Small ribosomal subunit protein bS20, here from the Terrabacteria group, poses a problem of mixed chemistry: its helices present a dense field of arginine and lysine, broken by small oily patches. A binder must answer the positive charge without adding too much of its own, and must still bury enough greasy surface to hold on. In the ribosome, this protein binds 16S ribosomal RNA, which is consistent with so basic a surface.

Structures and outcomes alike are computed here, not measured, so whether any of these designs really binds is unknown.

Target, bS20: MPNIKSAIKRVEITRKRTIRNARLKSALRTTIRRFEEAMKAADRDEASLKLKKAVIAIDKAVTKGILHKNAASRKKSRLARRFNKLTG

Starting binder, a 92-residue minibinder: DDDDDKKIVKKLKKSVKSVKKIIKELKKATKGKKIKKLIKKALKLLKKTEREVFKLLSKEKTGKKVDKVVKKALKVVDNGYKAIIKILKKIP

Co-folded model of the target and the binder:
Amino acid sequence: MPNIKSAIKRVEITRKRTIRNARLKSALRTTIRRFEEAMKAADRDEASLKLKKAVIAIDKAVTKGILHKNAASRKKSRLARRFNKLTG
Amino acid sequence: DDDDDKKIVKKLKKSVKSVKKIIKELKKATKGKKIKKLIKKALKLLKKTEREVFKLLSKEKTGKKVDKVVKKALKVVDNGYKAIIKILKKIP
Repeated sequence: MPNIKSAIKRVEITRKRTIRNARLKSALRTTIRRFEEAMKAADRDEASLKLKKAVIAIDKAVTKGILHKNAASRKKSRLARRFNKLTG
Repeated sequence: DDDDDKKIVKKLKKSVKSVKKIIKELKKATKGKKIKKLIKKALKLLKKTEREVFKLLSKEKTGKKVDKVVKKALKVVDNGYKAIIKILKKIP
């Protein structure tokens, strides 16, 4: 009866996929929040650094399939506009 | 939509407690029929918990405290799956 070995494999696949996807989404949200915090502090150098990190994280999310390309473009545009408002 | 976030966080905290409780029961169980029943229940609870986590993660903006609760919940989910796998490997 291979049911137990099959069940182990299914649970392992579910665990890996669920935890990996959730951690990627959480890390993306953390990088965006750090940019927002730098923006609130009006720290232009920190906000610029955090914006670059946020763009990298958004592009990674697209590659990993947790964010659609069009949604990523809108996110990046919104963050860039907010940053330009601080520097302009 | 702070109220919606608070409702999801409340559900998530309850789900996390339920997962911890079912895993404790599962570790104490000695009869194979009961173990299989508890595994099914634990997997249902883990699915529910991860849906609540993903609802919070899909929000554009949440506070630091909400993100911390999500991080703790993910640890409980990961540990729950690990525990189930370990117990499944012990079944003859």

In the starting model, binder helices 2 and 3 and the loop between them lie against the target. Leu88, Ile85, Tyr81 and Leu74 on helix 3, with Phe54 and Leu57 on helix 2, supply most of the nonpolar contact; Glu60, Asp67 and Asp78 pair with target arginines. This was the first baseline.

**Mutant 1: positions 60, 62 and 78**

The changes were aspartate in place of Glu60, isoleucine in place of Thr62 and serine in place of Asp78. The mutant ranked about level with the baseline, which was kept. Asp60 held the salt bridge to target Arg78 and added one to Lys75. Ile62 packed against Arg29, where Thr62 had hydrogen-bonded. Ser78, on helix 3, gave up salt bridges to Arg15 and Arg23 but still touched Ile19. Gains and losses may have offset one another.

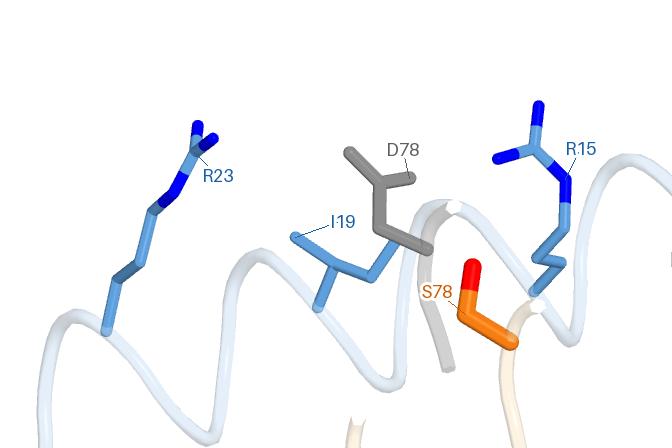
Serine in place of Asp78 on the binder, with the old side chain in gray, the new one in orange and target residues Arg15, Ile19 and Arg23 in blue. The close-ups each come from a single predicted structure, whose polar contacts are dashed; the description keeps to bonds found in a majority of the models.

**Mutant 2: positions 74, 85 and 88**

Three helix 3 residues changed: glutamine in place of Leu74, arginine in place of Ile85 and phenylalanine in place of Leu88. The mutant ranked far worse, and the baseline stood. Leu74 had packed on target Ala22, which Gln74 only grazed. Arg85 gained a salt bridge to Glu12 but lost contact with Val11, while Phe88 reached Ile4, Lys5 and Ile8. The binder also shifted in its modelled pose. Putting polar groups into a nonpolar strip probably contributed, though the three changes cannot be separated.

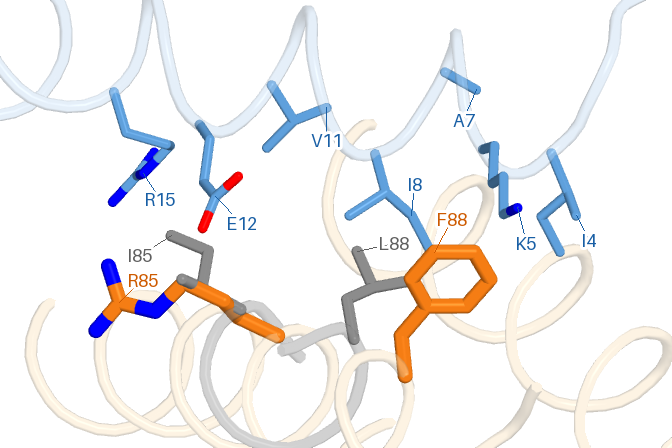
Phenylalanine in place of Leu88 and arginine in place of Ile85, near target residues Ile4, Lys5, Ala7, Ile8, Val11, Glu12 and Arg15.

**Mutant 3: positions 74, 81 and 89**

Tyrosine in place of Leu74, aspartate in place of Tyr81 and methionine in place of Lys89 were made together on helix 3. The modelled interaction became far weaker, so the baseline did not change. Before, Leu74 packed on target Ala22, Tyr81 on Val11, Thr14 and Arg15, and Lys89 on Ile8. Afterward the prediction gave no placement reliable enough to read contacts from. Loss of the broad Tyr81 ring is one plausible cause, but nothing here isolates it.

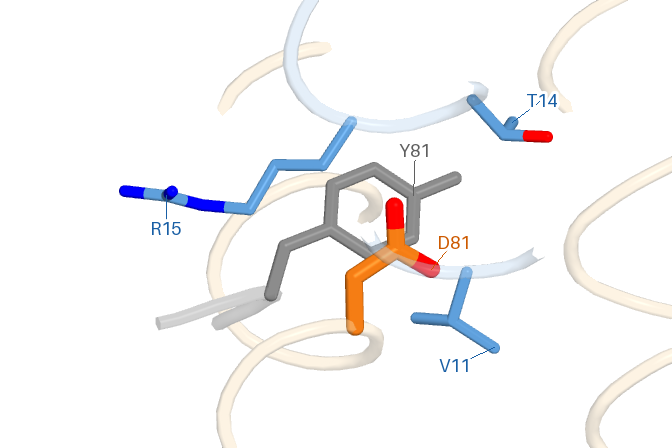
Aspartate in place of Tyr81, near target residues Val11, Thr14 and Arg15.

**Mutant 4: positions 60, 78 and 88**

This mutant carried methionine in place of Glu60, glutamate in place of Asp78 and asparagine in place of Leu88. It fell far behind in the prediction, and the baseline was retained. Glu60 had bridged to target Arg78, Asp78 to Arg15 and Arg23, and Leu88 had packed on Ala7 and Ile8. No dependable pose replaced these contacts. Losing a charge at 60 and a nonpolar side chain at 88 may both have hurt; their shares are unknown.

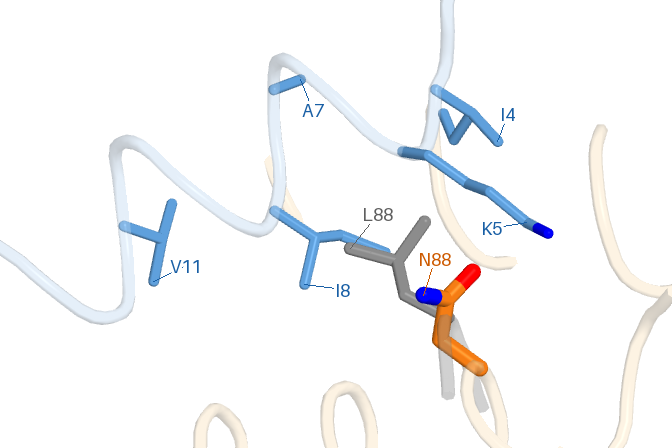
Asparagine in place of Leu88, near target residues Ile4, Lys5, Ala7, Ile8 and Val11.

**Mutant 5: position 64**

The single change was arginine in place of Lys64, at the loop-facing end of helix 3. It ranked better and became the new baseline. Both side chains formed a salt bridge to target Glu37, and both sat close to the like charge of Arg33. The listed contacts therefore do not explain the gain.

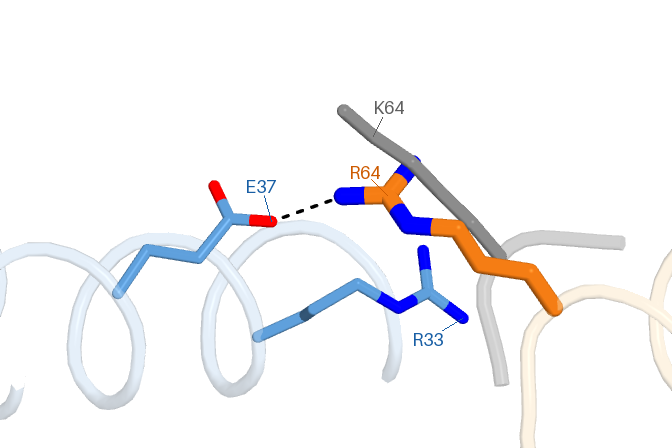
Arginine in place of Lys64, near target residues Arg33 and Glu37.

**Mutant 6: position 57**

Glutamate in place of Leu57 was the only change, on helix 2. The mutant ranked worse, leaving the baseline in place. Leu57 had packed on target Ala22, Lys25, Ser26 and Arg29; Glu57 kept only Lys25, now with a salt bridge. Neighboring Phe54 also lost its packing on Thr18, Asn21 and Ala22. One new charge pair apparently did not repay the lost nonpolar contact.

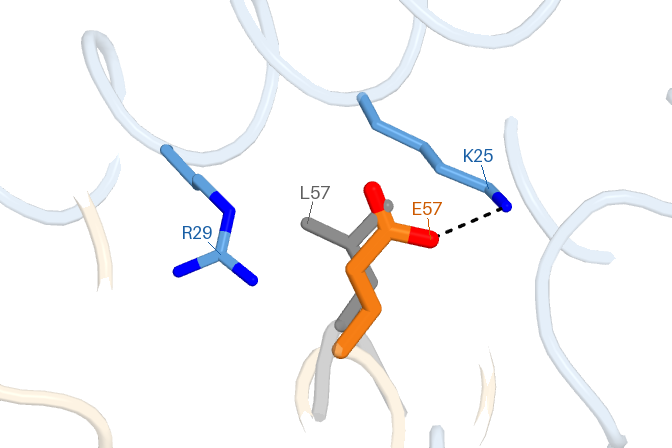
Glutamate in place of Leu57, with the old binder laid onto the new pose, near target residues Lys25 and Arg29.

**Mutant 7: position 71**

Methionine in place of Lys71 was tested alone on helix 3. It made no clear difference to the ranking, and the baseline carried on. Lys71 had no steady partner on the target, and Met71 merely brushed Ser26, although nearby Leu74 picked up packing on Ile19. With so little contact at stake, a small effect is unsurprising.

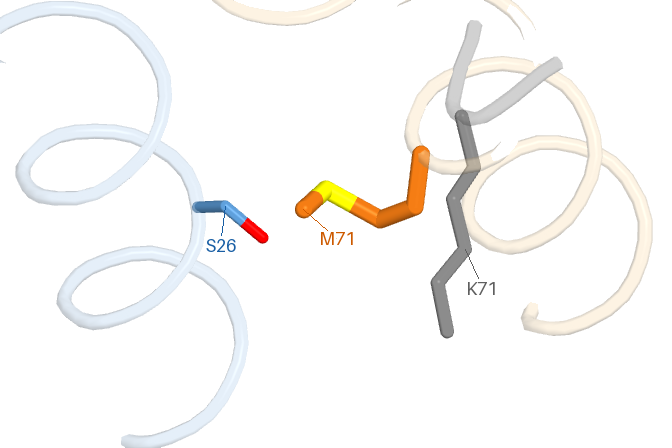
Methionine in place of Lys71, near target residue Ser26.

**Mutant 8: position 89**

Arginine in place of Lys89 was the sole change, near the end of helix 3. The mutant ranked about the same, so the baseline remained. Lys89 had packed on target Ile8; Arg89 instead formed a salt bridge to Glu12, one of the few acidic residues at this site. The trade looks roughly even.

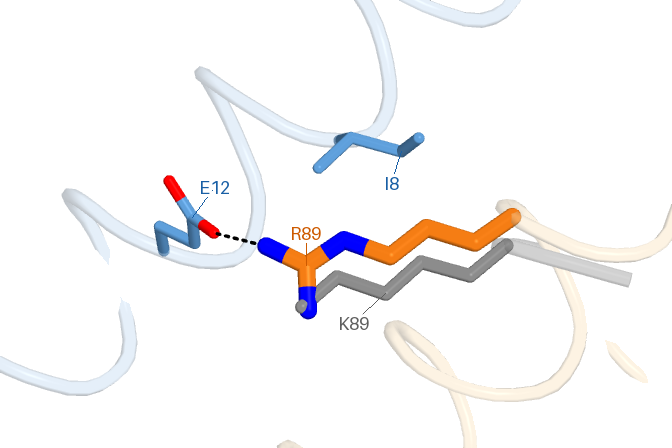
Arginine in place of Lys89, near target residues Ile8 and Glu12.

**Mutant 9: positions 58, 59 and 82**

Aspartate in place of Ser58, methionine in place of Lys59 and alanine in place of Lys82 came together. The mutant came out ahead in the prediction and became the new baseline. Asp58 formed a salt bridge to target Lys25. Met59 lost a backbone hydrogen bond to Arg29, but the backbone of Lys61 gained one. Ala82 removed a positive charge from beside Arg15, and Thr62 gained contacts with Ile32 and Arg33. Less charge repulsion is a likely factor, though no single change can be credited.

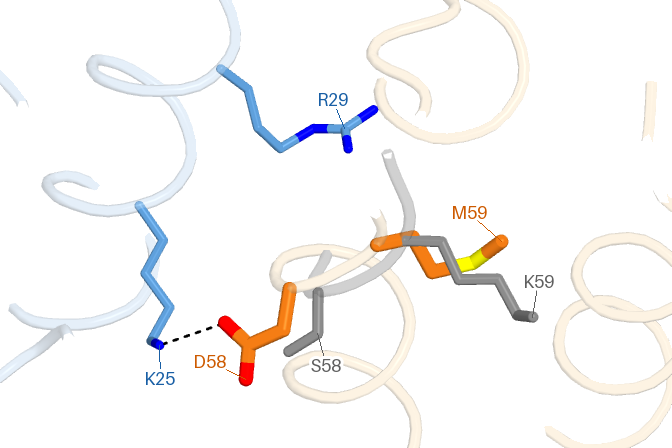
Aspartate in place of Ser58 and methionine in place of Lys59, near target residues Lys25 and Arg29.

**Mutant 10: positions 60, 77 and 88**

The changes were threonine in place of Glu60, asparagine in place of Val77 and phenylalanine in place of Leu88. Together they ranked worse, and the baseline was not replaced. Thr60 still packed on target Arg78 but lost the salt bridges to Lys75 and Arg78. Asn77 dropped a faint contact with Thr18. Phe88 kept Ala7 and Ile8 and added Ile4, so more contact there did not rescue the mutant. The lost charge pairing at 60 may have mattered.

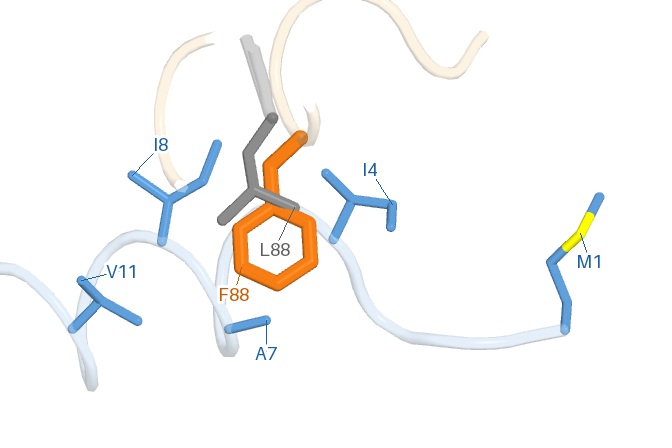
Phenylalanine in place of Leu88, near target residues Met1, Ile4, Ala7, Ile8 and Val11.

**Mutant 11: positions 36, 54 and 88**

Glycine in place of Lys36 and leucine in place of Phe54, both on helix 2, were joined by alanine in place of Leu88. The mutant ranked far worse, and the baseline held. Phe54 had packed on target Thr18, Asn21, Ala22 and Lys25, whereas Leu54 made only slight contact with Thr18 and Ala22. Ala88 kept Ile8 but lost Ala7, and the pose moved. Smaller side chains at 54 and 88 probably left less buried surface, with the contribution of Gly36 unresolved.

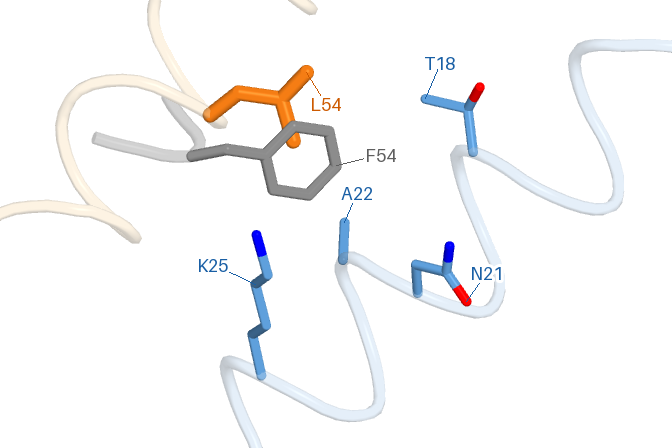
Leucine in place of Phe54, near target residues Thr18, Asn21, Ala22 and Lys25.

**Mutant 12: positions 54, 62 and 64**

Here leucine in place of Phe54 was combined with asparagine in place of Thr62 and lysine in place of Arg64. The combination was computed to be unfavorable, and the baseline persisted. Leu54 kept only target Lys25. Asn62 hydrogen-bonded to Arg33 and to the backbone of Arg29, but lost Ile32 and Glu36. Lys64 packed on Arg33 without the salt bridge to Glu37. The smaller side chain at 54 is again a reasonable suspect, not a proven one.

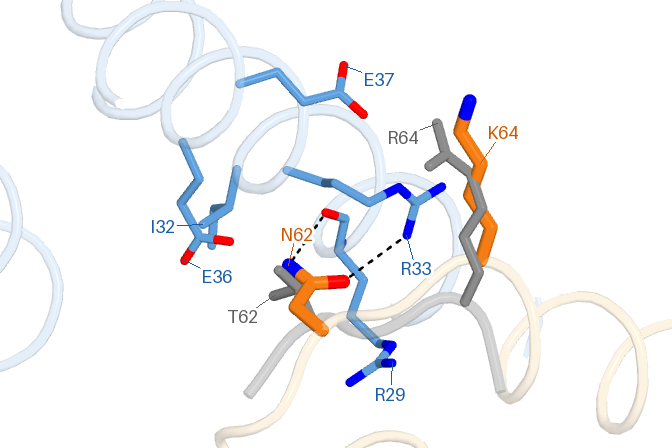
Asparagine in place of Thr62 and lysine in place of Arg64, near target residues Arg29, Ile32, Arg33, Glu36 and Glu37.

**Mutant 13: positions 39, 50 and 77**

Leucine in place of Ile39, aspartate in place of Glu50 and serine in place of Val77 were introduced together. The ranking hardly moved, and the baseline was kept. Leu39 lost its packing on target Met1, and Ser77 lost a marginal touch on Thr18. Asp50 preserved both the hydrogen bond to Thr18 and the packing there. The main contacts survived, which fits the result.

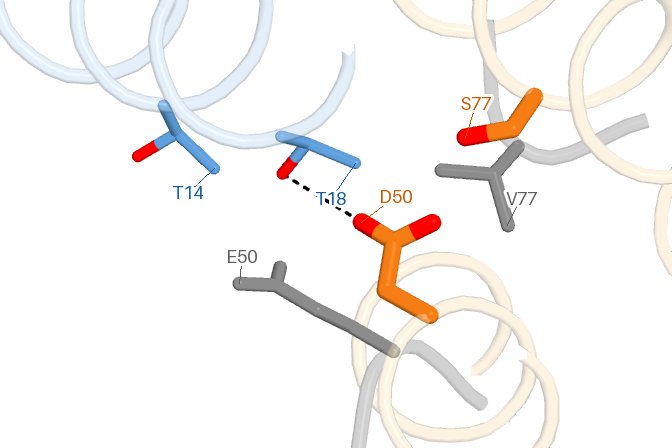
Aspartate in place of Glu50 and serine in place of Val77, near target residues Thr14 and Thr18.

**Mutant 14: positions 62, 81 and 89**

The changes were isoleucine in place of Thr62, glutamine in place of Tyr81 and arginine in place of Lys89. The mutant was predicted to be on a par with the baseline, which stayed. Ile62 packed on target Arg29, Ile32, Arg33 and Glu36 but lost hydrogen bonds to Arg33 and Glu36. Gln81 still packed on Val11 and Arg15, though not Thr14. Arg89 exchanged Ile8 for a salt bridge to Glu12. Much of the contact was thus replaced rather than lost.

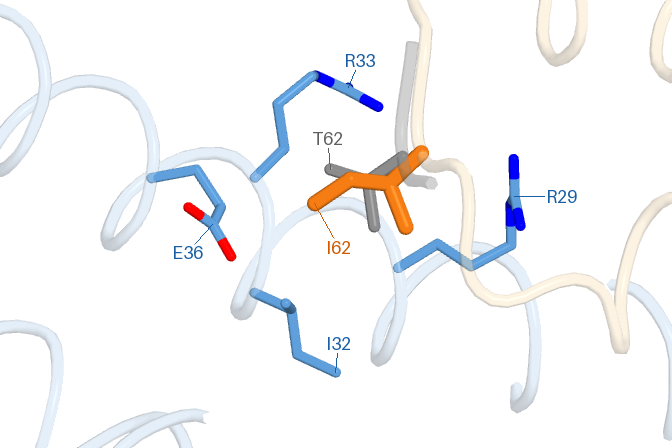
Isoleucine in place of Thr62, near target residues Arg29, Ile32, Arg33 and Glu36.

**Mutant 15: positions 60, 71 and 89**

Aspartate in place of Glu60, methionine in place of Lys71 and arginine in place of Lys89 were combined. The modelled interaction got stronger, and this mutant became the new baseline. Asp60 kept salt bridges to target Lys75 and Arg78, Met71 lightly touched Arg23 and Ser26, and Arg89 paired with Glu12. Leu57 and Leu74 also gained contacts. The methionine and arginine changes had each been neutral alone, so the benefit may come from the combination or from Asp60.

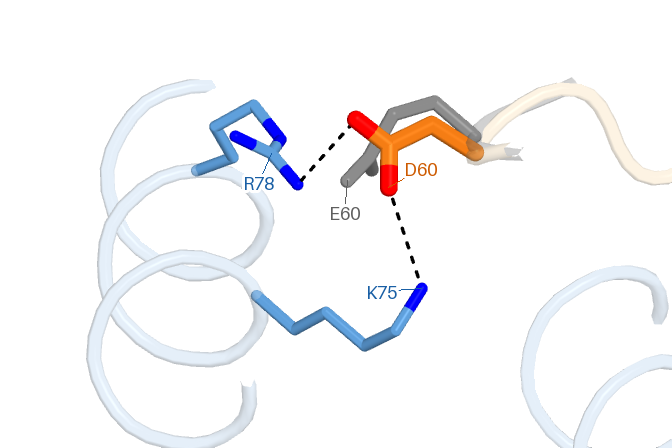
Aspartate in place of Glu60, near target residues Lys75 and Arg78.

**Mutant 16: positions 54, 57 and 64**

Asparagine in place of Phe54, tryptophan in place of Leu57 and asparagine in place of Arg64 were made at once. The mutant ranked worse, and the baseline was unchanged. Asn54 exchanged broad packing for a hydrogen bond to target Lys25. Trp57 kept packing only on Lys25, with a new hydrogen bond to the backbone of Ile66. Asn64 lost the salt bridge to Glu37, and the pose shifted. Reduced nonpolar contact on helix 2 probably contributed.

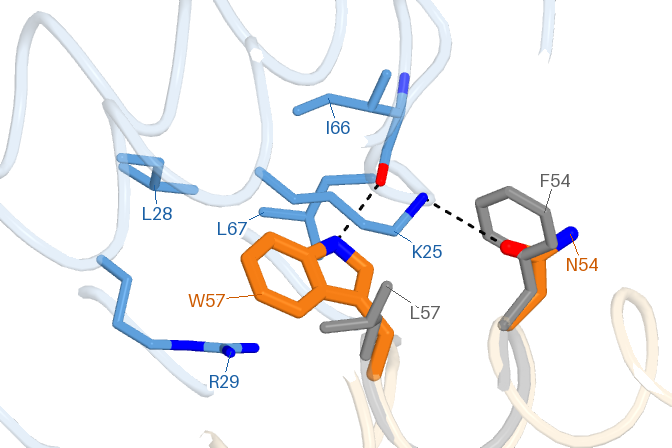
Tryptophan in place of Leu57 and asparagine in place of Phe54, with the old binder laid onto the new pose, near target residues Lys25, Leu28, Arg29, Ile66 and Leu67.

**The design that emerged**

The overall best was mutant 15, predicted to rank far better than the start. It carries Asp58, Met59, Asp60, Arg64, Met71, Ala82 and Arg89.

Final binder: DDDDDKKIVKKLKKSVKSVKKIIKELKKATKGKKIKKLIKKALKLLKKTEREVFKLLDMDKTGRKVDKVVMKALKVVDNGYAAIIKILRKIP

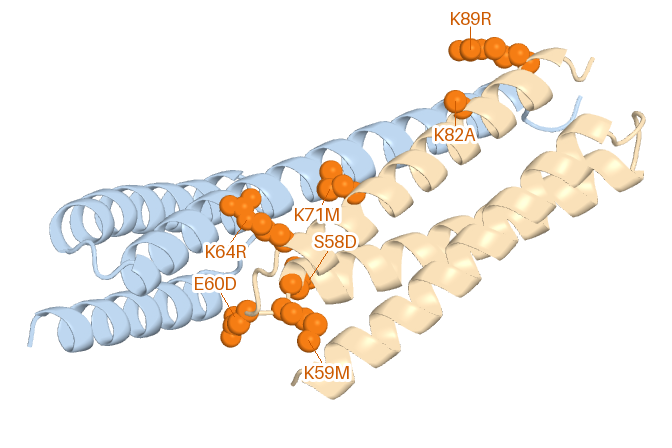
The whole final complex, with the target in pale blue, the binder in pale orange and the side chains that differ from the start as orange spheres.

**What this target wants from a binder**

The predictions favor a nonpolar core framed by well-placed charge. On helix 2, Leu57 has the clearest support, since glutamate alone ranked worse there. Phe54 looks valuable too: leucine and asparagine appeared only in losing mutants, though always with other changes. On helix 3, Leu74, Ile85 and Leu88 are best kept nonpolar, with the same caution. At 88, neither a larger nor a smaller side chain appeared in a winning mutant. Position 81 is less strict: glutamine was tolerated in company, while aspartate appeared in a far weaker mutant.

Around this core, acidic residues suit the target's lysines and arginines. Aspartate at 58 and 60 appeared in improved mutants, and losing the acid at 60 accompanied worse ones. Position 78 is less certain, because serine was tolerated in company. Arginine is favored at 64, where it beat lysine in a direct comparison, and is acceptable at 89, where it can meet Glu12. Things to avoid are polar replacements in the nonpolar core and spare positive charge facing the target's arginines, though the evidence on the latter comes from a combined mutant.